Redesigning an antibody against a DoxX family membrane protein

The target is a DoxX family membrane protein from Corynebacterium: MSMQIPESVRLAAVLVPLAGVGALHFPPKTARVVDRLIPEFLPGPKRAWTVGSGVIEVGTAAALLMPRTRSAAATVAAVLLTALWVGNIKMAWDWRGKSPSKRAIAYGRLPLQIPLIAAARSLR

The starting binder is an antibody Fv: VH: EVQLQESGPSLVKPSQTLSLTCSVTGDSIDSDNWSWIRKFPGNKLEYMGYIDFMEYTEYHPSLKSRISITRDTSKNQYYLQLNSVTTEDTATYYCARDELDYWGQGTSVTVSS VL: DIVLTQSPATLSVTPGDSVSLSCRASQSVLGYFHWYQQKSHESPRLLIKYASTLESGIPSRFSGSGSGTDFTLSINSVETEDFGMYFCQQGFDDPWTFGGGTKLEIK

A model of the two together, with the target as the first chain:
Amino acid sequence: MSMQIPESVRLAAVLVPLAGVGALHFPPKTARVVDRLIPEFLPGPKRAWTVGSGVIEVGTAAALLMPRTRSAAATVAAVLLTALWVGNIKMAWDWRGKSPSKRAIAYGRLPLQIPLIAAARSLR
Amino acid sequence: EVQLQESGPSLVKPSQTLSLTCSVTGDSIDSDNWSWIRKFPGNKLEYMGYIDFMEYTEYHPSLKSRISITRDTSKNQYYLQLNSVTTEDTATYYCARDELDYWGQGTSVTVSS
Amino acid sequence: DIVLTQSPATLSVTPGDSVSLSCRASQSVLGYFHWYQQKSHESPRLLIKYASTLESGIPSRFSGSGSGTDFTLSINSVETEDFGMYFCQQGFDDPWTFGGGTKLEIK
């Protein structure tokens, strides 16, 4: 069975969220939310990880637009989306004592990232 | 323009709970992050914590066991609750937008028998 | 915690003098560094954000400079309304911290 999803659809599915999430790392209000998602075991200040990952995410999204760099950028995007998934696992763990509705959001979104990671890998 | 106003008791006995209210006008509290800061005698400022627009909170590690910040969007207010206070909690308490660009006037709280 | 060390603790000047206030961070804060003024019986007022950006409504005689760990607030031609406390603050790593303050007073 051929699972032929057009390249343009796979590209948009990766590029749009990556650019959007990356852009949210810089305004003070949303940067505070991103800071909270940085795992405690990572060395150094959380804001450094927030700013650095935002730059990489926006830069990767820009590189995905250019056919010459798309394959390399797709590899970076797959790594970034996997790292985001690890961060979402941390949030799910942090929320284990929260209300059932917050727990449902935190736990339910974890499997939804698998198709995004697969789409990024498919563009390599 | 955003305005913040603290309210609550000026005197609290040791071991009791300090409860303060911040009333916000000129902005909706559900669209931004909101903080509590206190200033001890001797001009030492301490950032106590914040509540974000999704109602997540983070607190100063030394206060984490006894602090709670909550909000009520229907009243456009957010709240500080500090349990088990001691005389060392005597300070002027400020509410502020989390960018720390708009501050309330401050409310002086003394913890004394 | 990132410790912010302000110096001098007190600075006595005559109106018209130009002054510089120093703040040193115990580690780099990547320019997430802010300056506040607090006059007697008032709330802190944001003067400079992100090390060097003047907040709207603040007189141009205030300026900020520095990066990494060493930051300076400069006041050209101090006016009588400028006397009071000045605090630095880092917004880079939790918990956010303030310096101990510099008191600007009339000589």

All structures and outcomes here are a model's predictions, and none has been tested by experiment.

The first step makes the substitutions H:N33V and L:F92Y (H: and L: mark the antibody's heavy and light chains, target residues have no prefix, and each chain is numbered sequentially). H:N33 hydrogen-bonds to the backbone of K29, while L:F92 rests against P45, R47 and A48. Once both are replaced, the predicted binding weakens, so the starting antibody remains the working design. The variant has no reliable placement on the target. Valine cannot make the asparagine's hydrogen bond, though the added tyrosine hydroxyl could also be responsible.

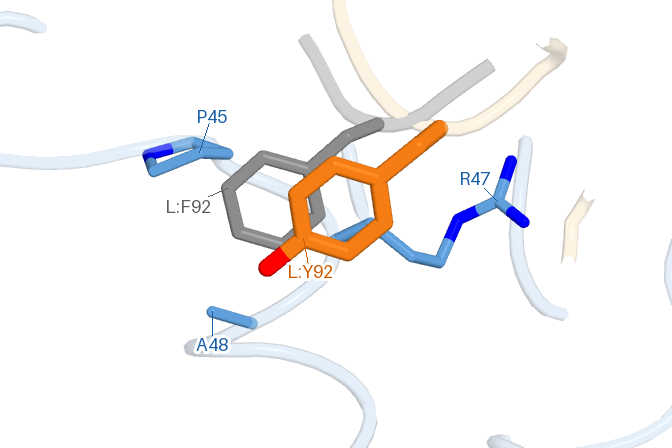
L:F92Y beside P45, R47 and A48, with the old side chain in gray, the new one in orange and target residues in blue. Only one of the repeated predictions is pictured each time, with dashes for its possible hydrogen bonds; some don't hold up in repeat predictions, and the text doesn't count them.

Next come H:D52G, at an aspartate that forms a salt bridge with R36, and L:D93K, at one that lies against P45. This pair probably binds more loosely than the working design and is dropped. The model cannot settle on a binding position. Removing two acids and adding a lysine plausibly suits this positively charged surface poorly.

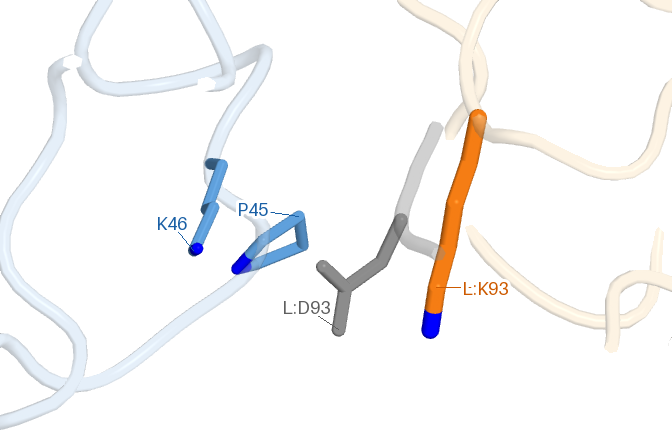
L:D93K with the target's P45 and K46.

Step three combines H:S31A and H:M54L. The serine bonds to K29 through its own backbone, and the methionine only grazes K102. The predicted effect on affinity is beneficial, and both substitutions enter the working design. H:A31 keeps the backbone hydrogen bond, which needs no particular side chain, and H:L54 settles against V33 and W95. Meanwhile, R36 changes its salt bridge partner from H:D52 to H:E58. Leucine covering a hydrophobic patch is the likeliest explanation, although it is not tested alone.

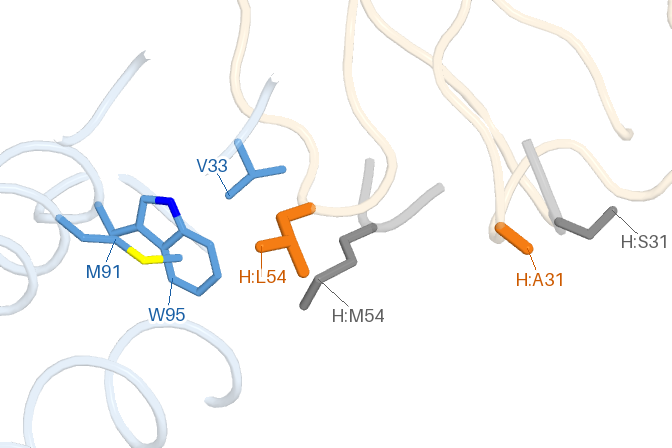
H:M54L and H:S31A, shown with V33, M91 and W95.

The fourth step brings H:D32E, H:N33S, H:L54F and H:Y56R. Going in, H:D32 brushes K29, H:N33 bonds to and rests on it, H:L54 covers V33 and W95, and H:Y56 leans on R36 and D94. With these changes, the binder appears to hold the target less tightly, and they are set aside. H:E32 gains a salt bridge to K29 and H:F54 keeps the leucine's partners, but H:S33 makes no lasting contact and H:R56 puts a positive charge beside R36. That repulsion and the lost asparagine contacts may outweigh the new bridge.

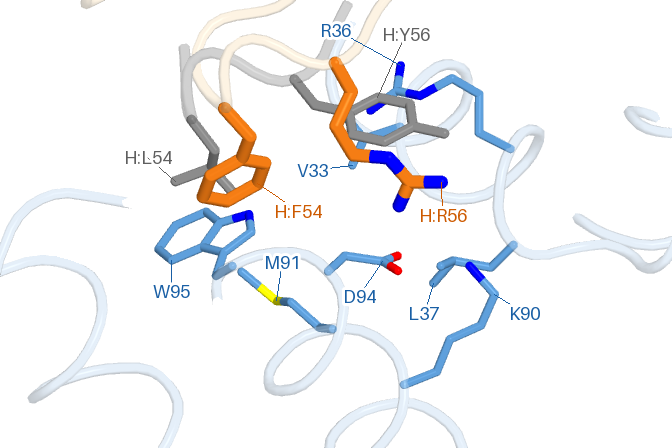
H:Y56R and H:L54F among target residues including V33, R36 and W95.

Step five tries H:A31T, H:D32R, L:Y50F and L:D94E. The two heavy-chain residues sit at K29, L:Y50 just reaches P28, and L:D94 forms a salt bridge with R32. The result is predicted to be neither a tighter nor a weaker binder, so the working design stands. H:T31 keeps the backbone bond, H:R32 stays peripheral, L:F50 rests on P28, and L:E94 preserves the bridge. Elsewhere, H:D52 regains R36 while H:N33 loses its hydrogen bond, so gains and losses may cancel.

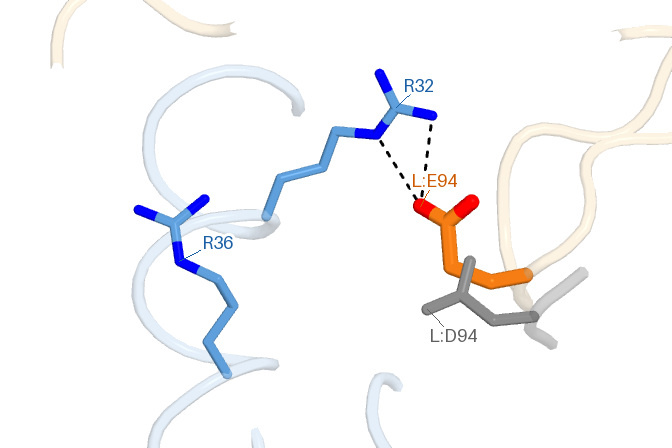
L:D94E next to R32 and R36.

The following step makes H:Y50L, H:L54R, H:D98Q and L:D93L. H:Y50 lies against R32 and hydrogen-bonds to R36, H:L54 covers V33 and W95, H:D98 pairs with the charge of R32, and L:D93 touches P45. The variant is probably far looser than the working design and is discarded. No dependable complex emerges. Likely costs include the lost acid at R32 and a charged side chain on the hydrophobic patch.

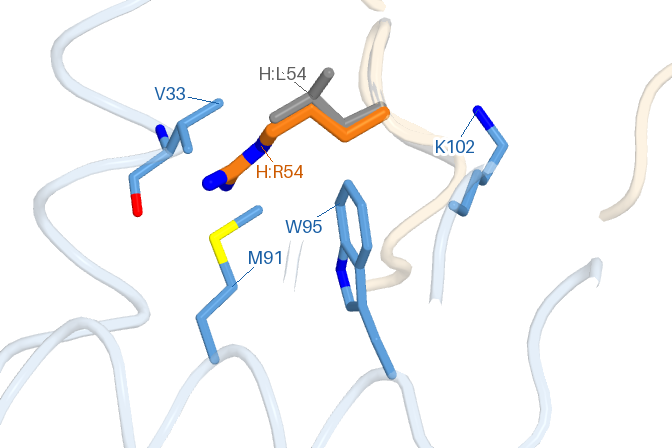
H:L54R with V33, M91, W95 and K102, the two designs superimposed.

Step seven pairs H:N33V with H:Y50R, replacing the asparagine bonded to K29 and the tyrosine that contacts R32 and R36. The expected effect on affinity is strongly detrimental, and neither is kept. The antibody's position becomes uncertain. An arginine facing two target arginines would probably be repelled, and valine again removes the hydrogen-bonding amide.

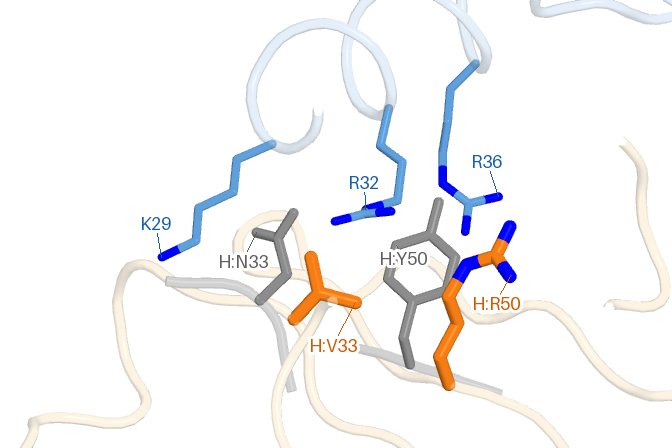
H:Y50R and H:N33V alongside K29, R32 and R36.

H:D32G and L:D94G then replace one aspartate that scarcely reaches K29 and another that bridges to R32. With the two glycines, the binder appears to bind much less tightly, so the working design stays. The model finds no convincing fit. Since H:D32 has already changed without net harm, the lost bridge from L:D94 is the stronger suspect, though glycine may also loosen either loop.

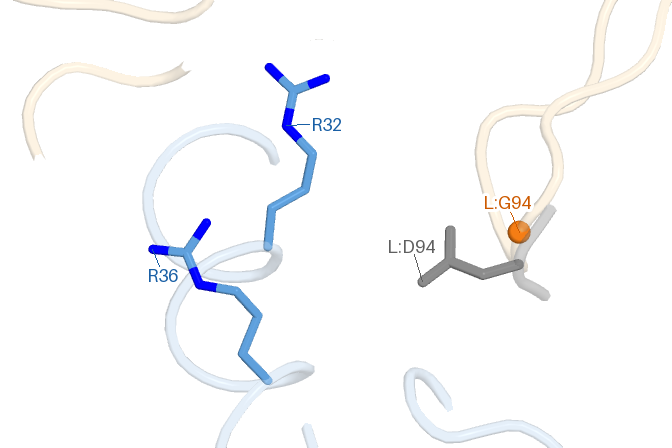
L:D94G near R32 and R36.

Step nine introduces H:E55R, where the glutamate rests against K102, and L:Y32F, where the tyrosine rests against R47. Once they are in, the antibody is predicted to bind more tightly, and this becomes the working design. L:F32 contacts V51 as well as R47, while H:R55 has no stable partner. H:D52 recovers its bridge to R36 and H:E99 meets P28, though some contacts slip, including H:L54 with W95. A ring without the hydroxyl may suit the nonpolar V51 better, but the gain belongs to the pair.

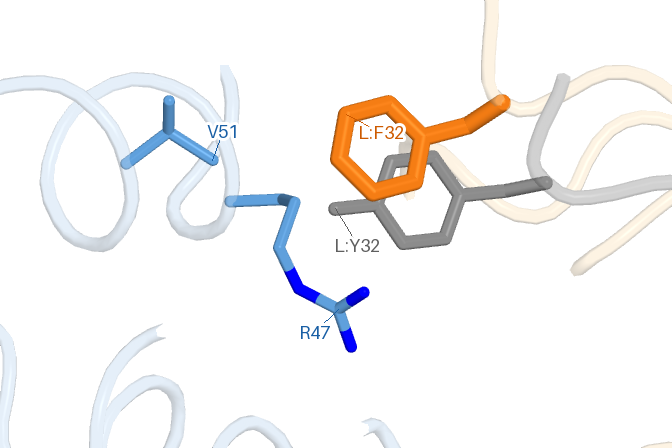
L:Y32F with R47 and V51.

The tenth step applies H:F53D and H:D98N. The phenylalanine lies across K29 and V33, and the aspartate forms a salt bridge with R32. The variant probably binds far more loosely than the working design and is abandoned. Its placement is unresolved. Asparagine has nearly the shape of aspartate without the charge that attracts R32, and an acid is a poor cover for V33, so either could account for the drop.

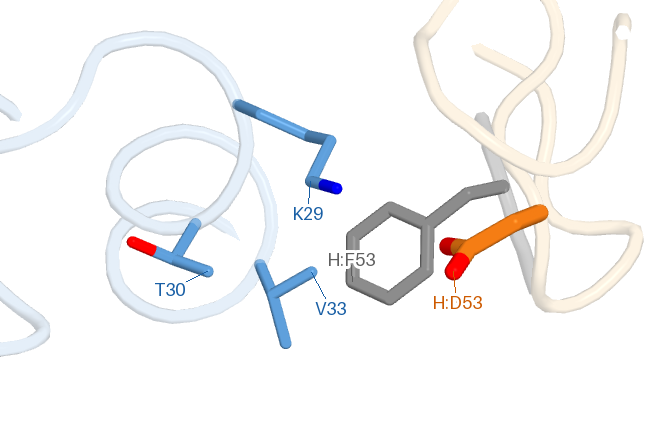
H:F53D with K29, T30 and V33, the two designs overlaid.

Step eleven turns to L:Y50A and L:W96D. The tyrosine makes only glancing contact with P28, and the tryptophan presses against R32. The predicted effect on affinity is a large loss, leaving the working design unchanged. The antibody docks differently, with L:D96 bridging to both R32 and R36 and L:A50 making no persistent contact. New salt bridges evidently do not guarantee a better prediction. The broad tryptophan ring may support R32 in a way that a small acid cannot.

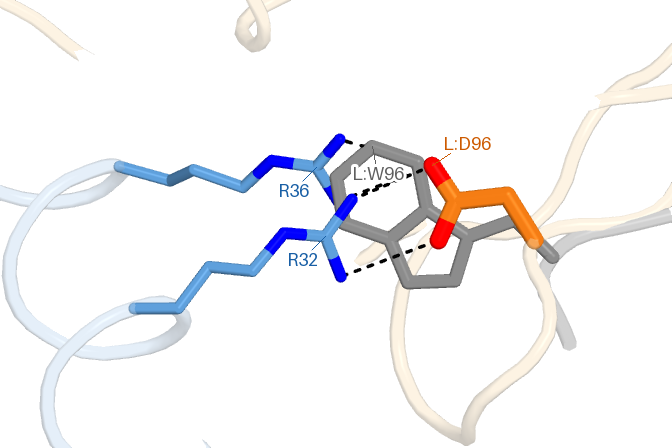
L:W96D with R32 and R36, the two designs superimposed.

Next are H:N33Y and H:Y56F, at the asparagine bonded to K29 and the tyrosine leaning on R36. With this pair, the binder appears to grip the target far less tightly, and it is not carried forward. No trustworthy arrangement is found. Tyrosine may be too bulky to replace the asparagine, although the hydroxyl removed from H:Y56 could matter too.

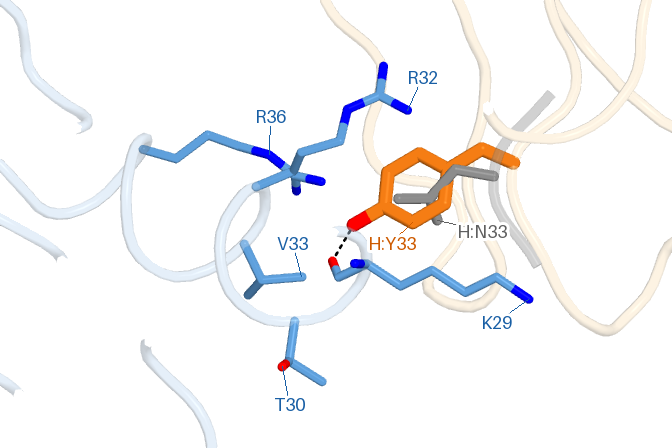
H:N33Y amid K29, T30, R32, V33 and R36.

Step thirteen makes H:I29V, H:Y50H, H:D52L and L:G91S. H:I29 has no regular contact with the target, H:Y50 lies against R32, H:D52 bridges to R36, and L:G91 skims R47. Once these are introduced, the antibody becomes a tighter binder in the prediction, and all four join the working design. H:H50 hydrogen-bonds to R32 and rests on R36, and H:L52 fits against R32 and V33. H:Y56 now reaches V33 too, and L:D94 adds a bridge to R36, while H:V29 and L:S91 remain marginal. The group probably works by enclosing V33 in nonpolar side chains while another acid takes over at R36.

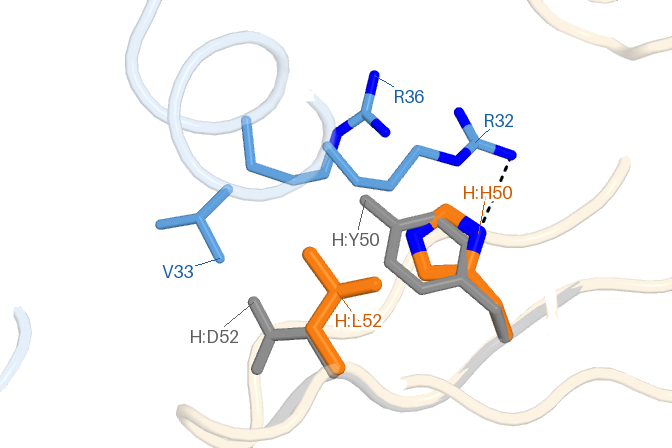
H:Y50H and H:D52L with R32, V33 and R36, the two designs overlaid.

The next step combines H:L52D, H:L54E, L:F32L and L:W96D. H:L52 touches R32 and V33, H:L54 is back on both V33 and W95, L:F32 contacts R47 and V51, and L:W96 supports R32. This set is probably much looser than the working design and is rejected. The model cannot place it with confidence. Earlier designs accommodated H:D52, so the likelier trouble is the combined loss of nonpolar and aromatic surface, which extra negative charge seems unable to repay.

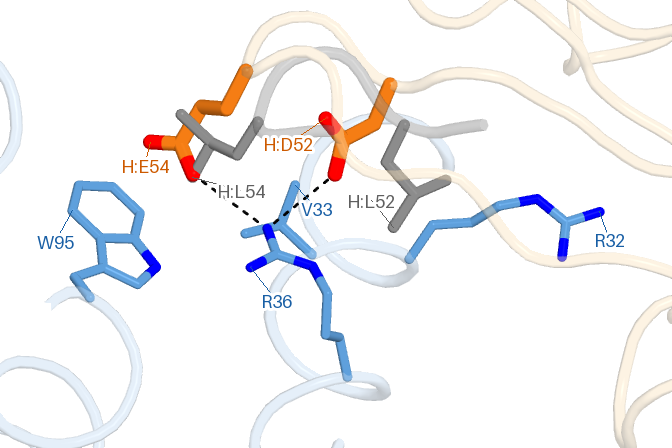
H:L52D and H:L54E beside R32, V33, R36 and W95.

Step fifteen tries H:L52I, H:L54I, H:Y56P and H:D98E. The leucines both touch V33, the tyrosine spans V33, R36 and L37, and the aspartate bridges to R32. The expected effect on affinity is severely detrimental, so the working design is retained. There is no clear bound structure to inspect. Proline removes a broad ring and may distort the loop, but the altered branching of the isoleucines or the longer acid could also spoil the fit.

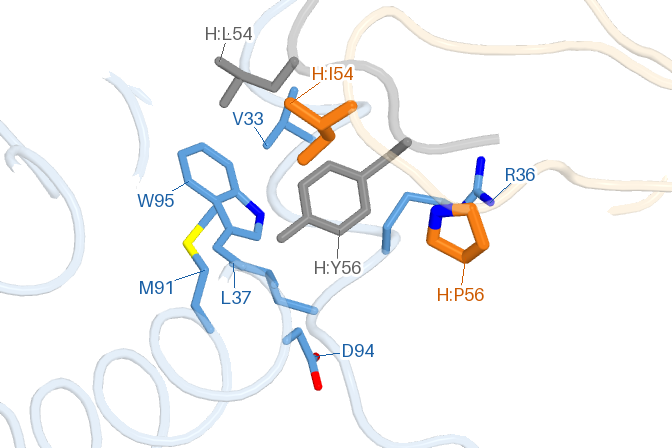
H:Y56P and H:L54I with target residues including V33, R36, L37 and W95.

H:D32N and H:R55G then change an aspartate on the fringe of K29 and an arginine with no stable target partner. With them, the binder appears to bind about as tightly as before, and the working design is kept. H:N32 still only brushes K29, and H:G55 just reaches K98. Both positions seem peripheral, which suggests that the arginine itself contributed little in step nine.

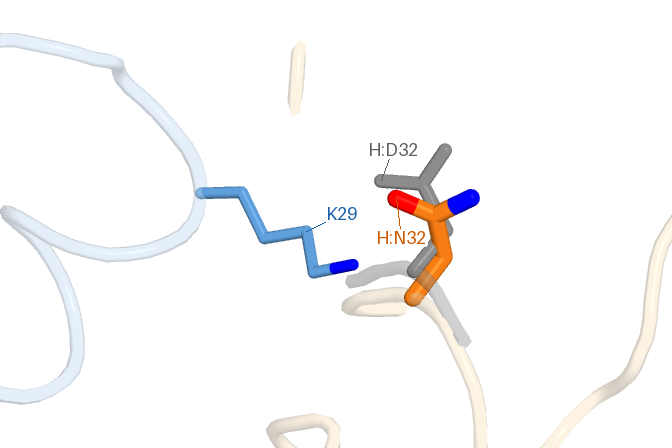
H:D32N next to K29.

The best design overall comes from step thirteen and carries H:I29V, H:S31A, H:Y50H, H:D52L, H:M54L, H:E55R, L:Y32F and L:G91S. It is predicted to bind far better than the starting antibody, with moderate confidence in the modelled interface.

Its sequence is: VH: EVQLQESGPSLVKPSQTLSLTCSVTGDSVDADNWSWIRKFPGNKLEYMGHILFLRYTEYHPSLKSRISITRDTSKNQYYLQLNSVTTEDTATYYCARDELDYWGQGTSVTVSS VL: DIVLTQSPATLSVTPGDSVSLSCRASQSVLGFFHWYQQKSHESPRLLIKYASTLESGIPSRFSGSGSGTDFTLSINSVETEDFGMYFCQQSFDDPWTFGGGTKLEIK

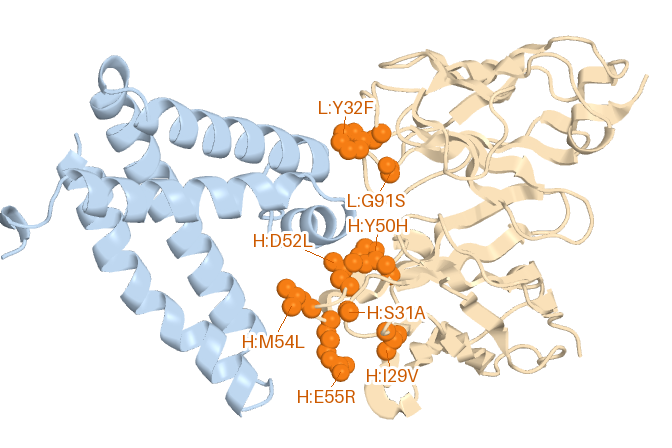
The final complex, with the target in pale blue, the binder in pale orange and side chains that differ from the start as orange spheres.

For this target, the predictions favor a binder built around R32 and R36. R32 takes salt bridges from H:D98 and L:D94, hydrogen bonds from H:Y47 and H:H50, and support from the ring of L:W96. L:D94 also serves R36, and glutamate appears tolerable there. Beside these charges, V33, L37 and W95 favor nonpolar cover from H:L52, H:F53, H:L54 and H:Y56. The aromatic L:F32 and L:F92 cover the stretch from P45 to V51, and the small amide of H:N33 suits the backbone of K29. There seems to be more freedom at H:A31, H:D32 and H:R55.

Because substitutions always came in groups, the individual preferences are inferences. Still, the predictions argue against placing positive charges beside R32 and R36, neutralizing H:D98 or L:D94, replacing H:N33, or trading the hydrophobic and aromatic contacts for charged side chains, even ones that offer another salt bridge.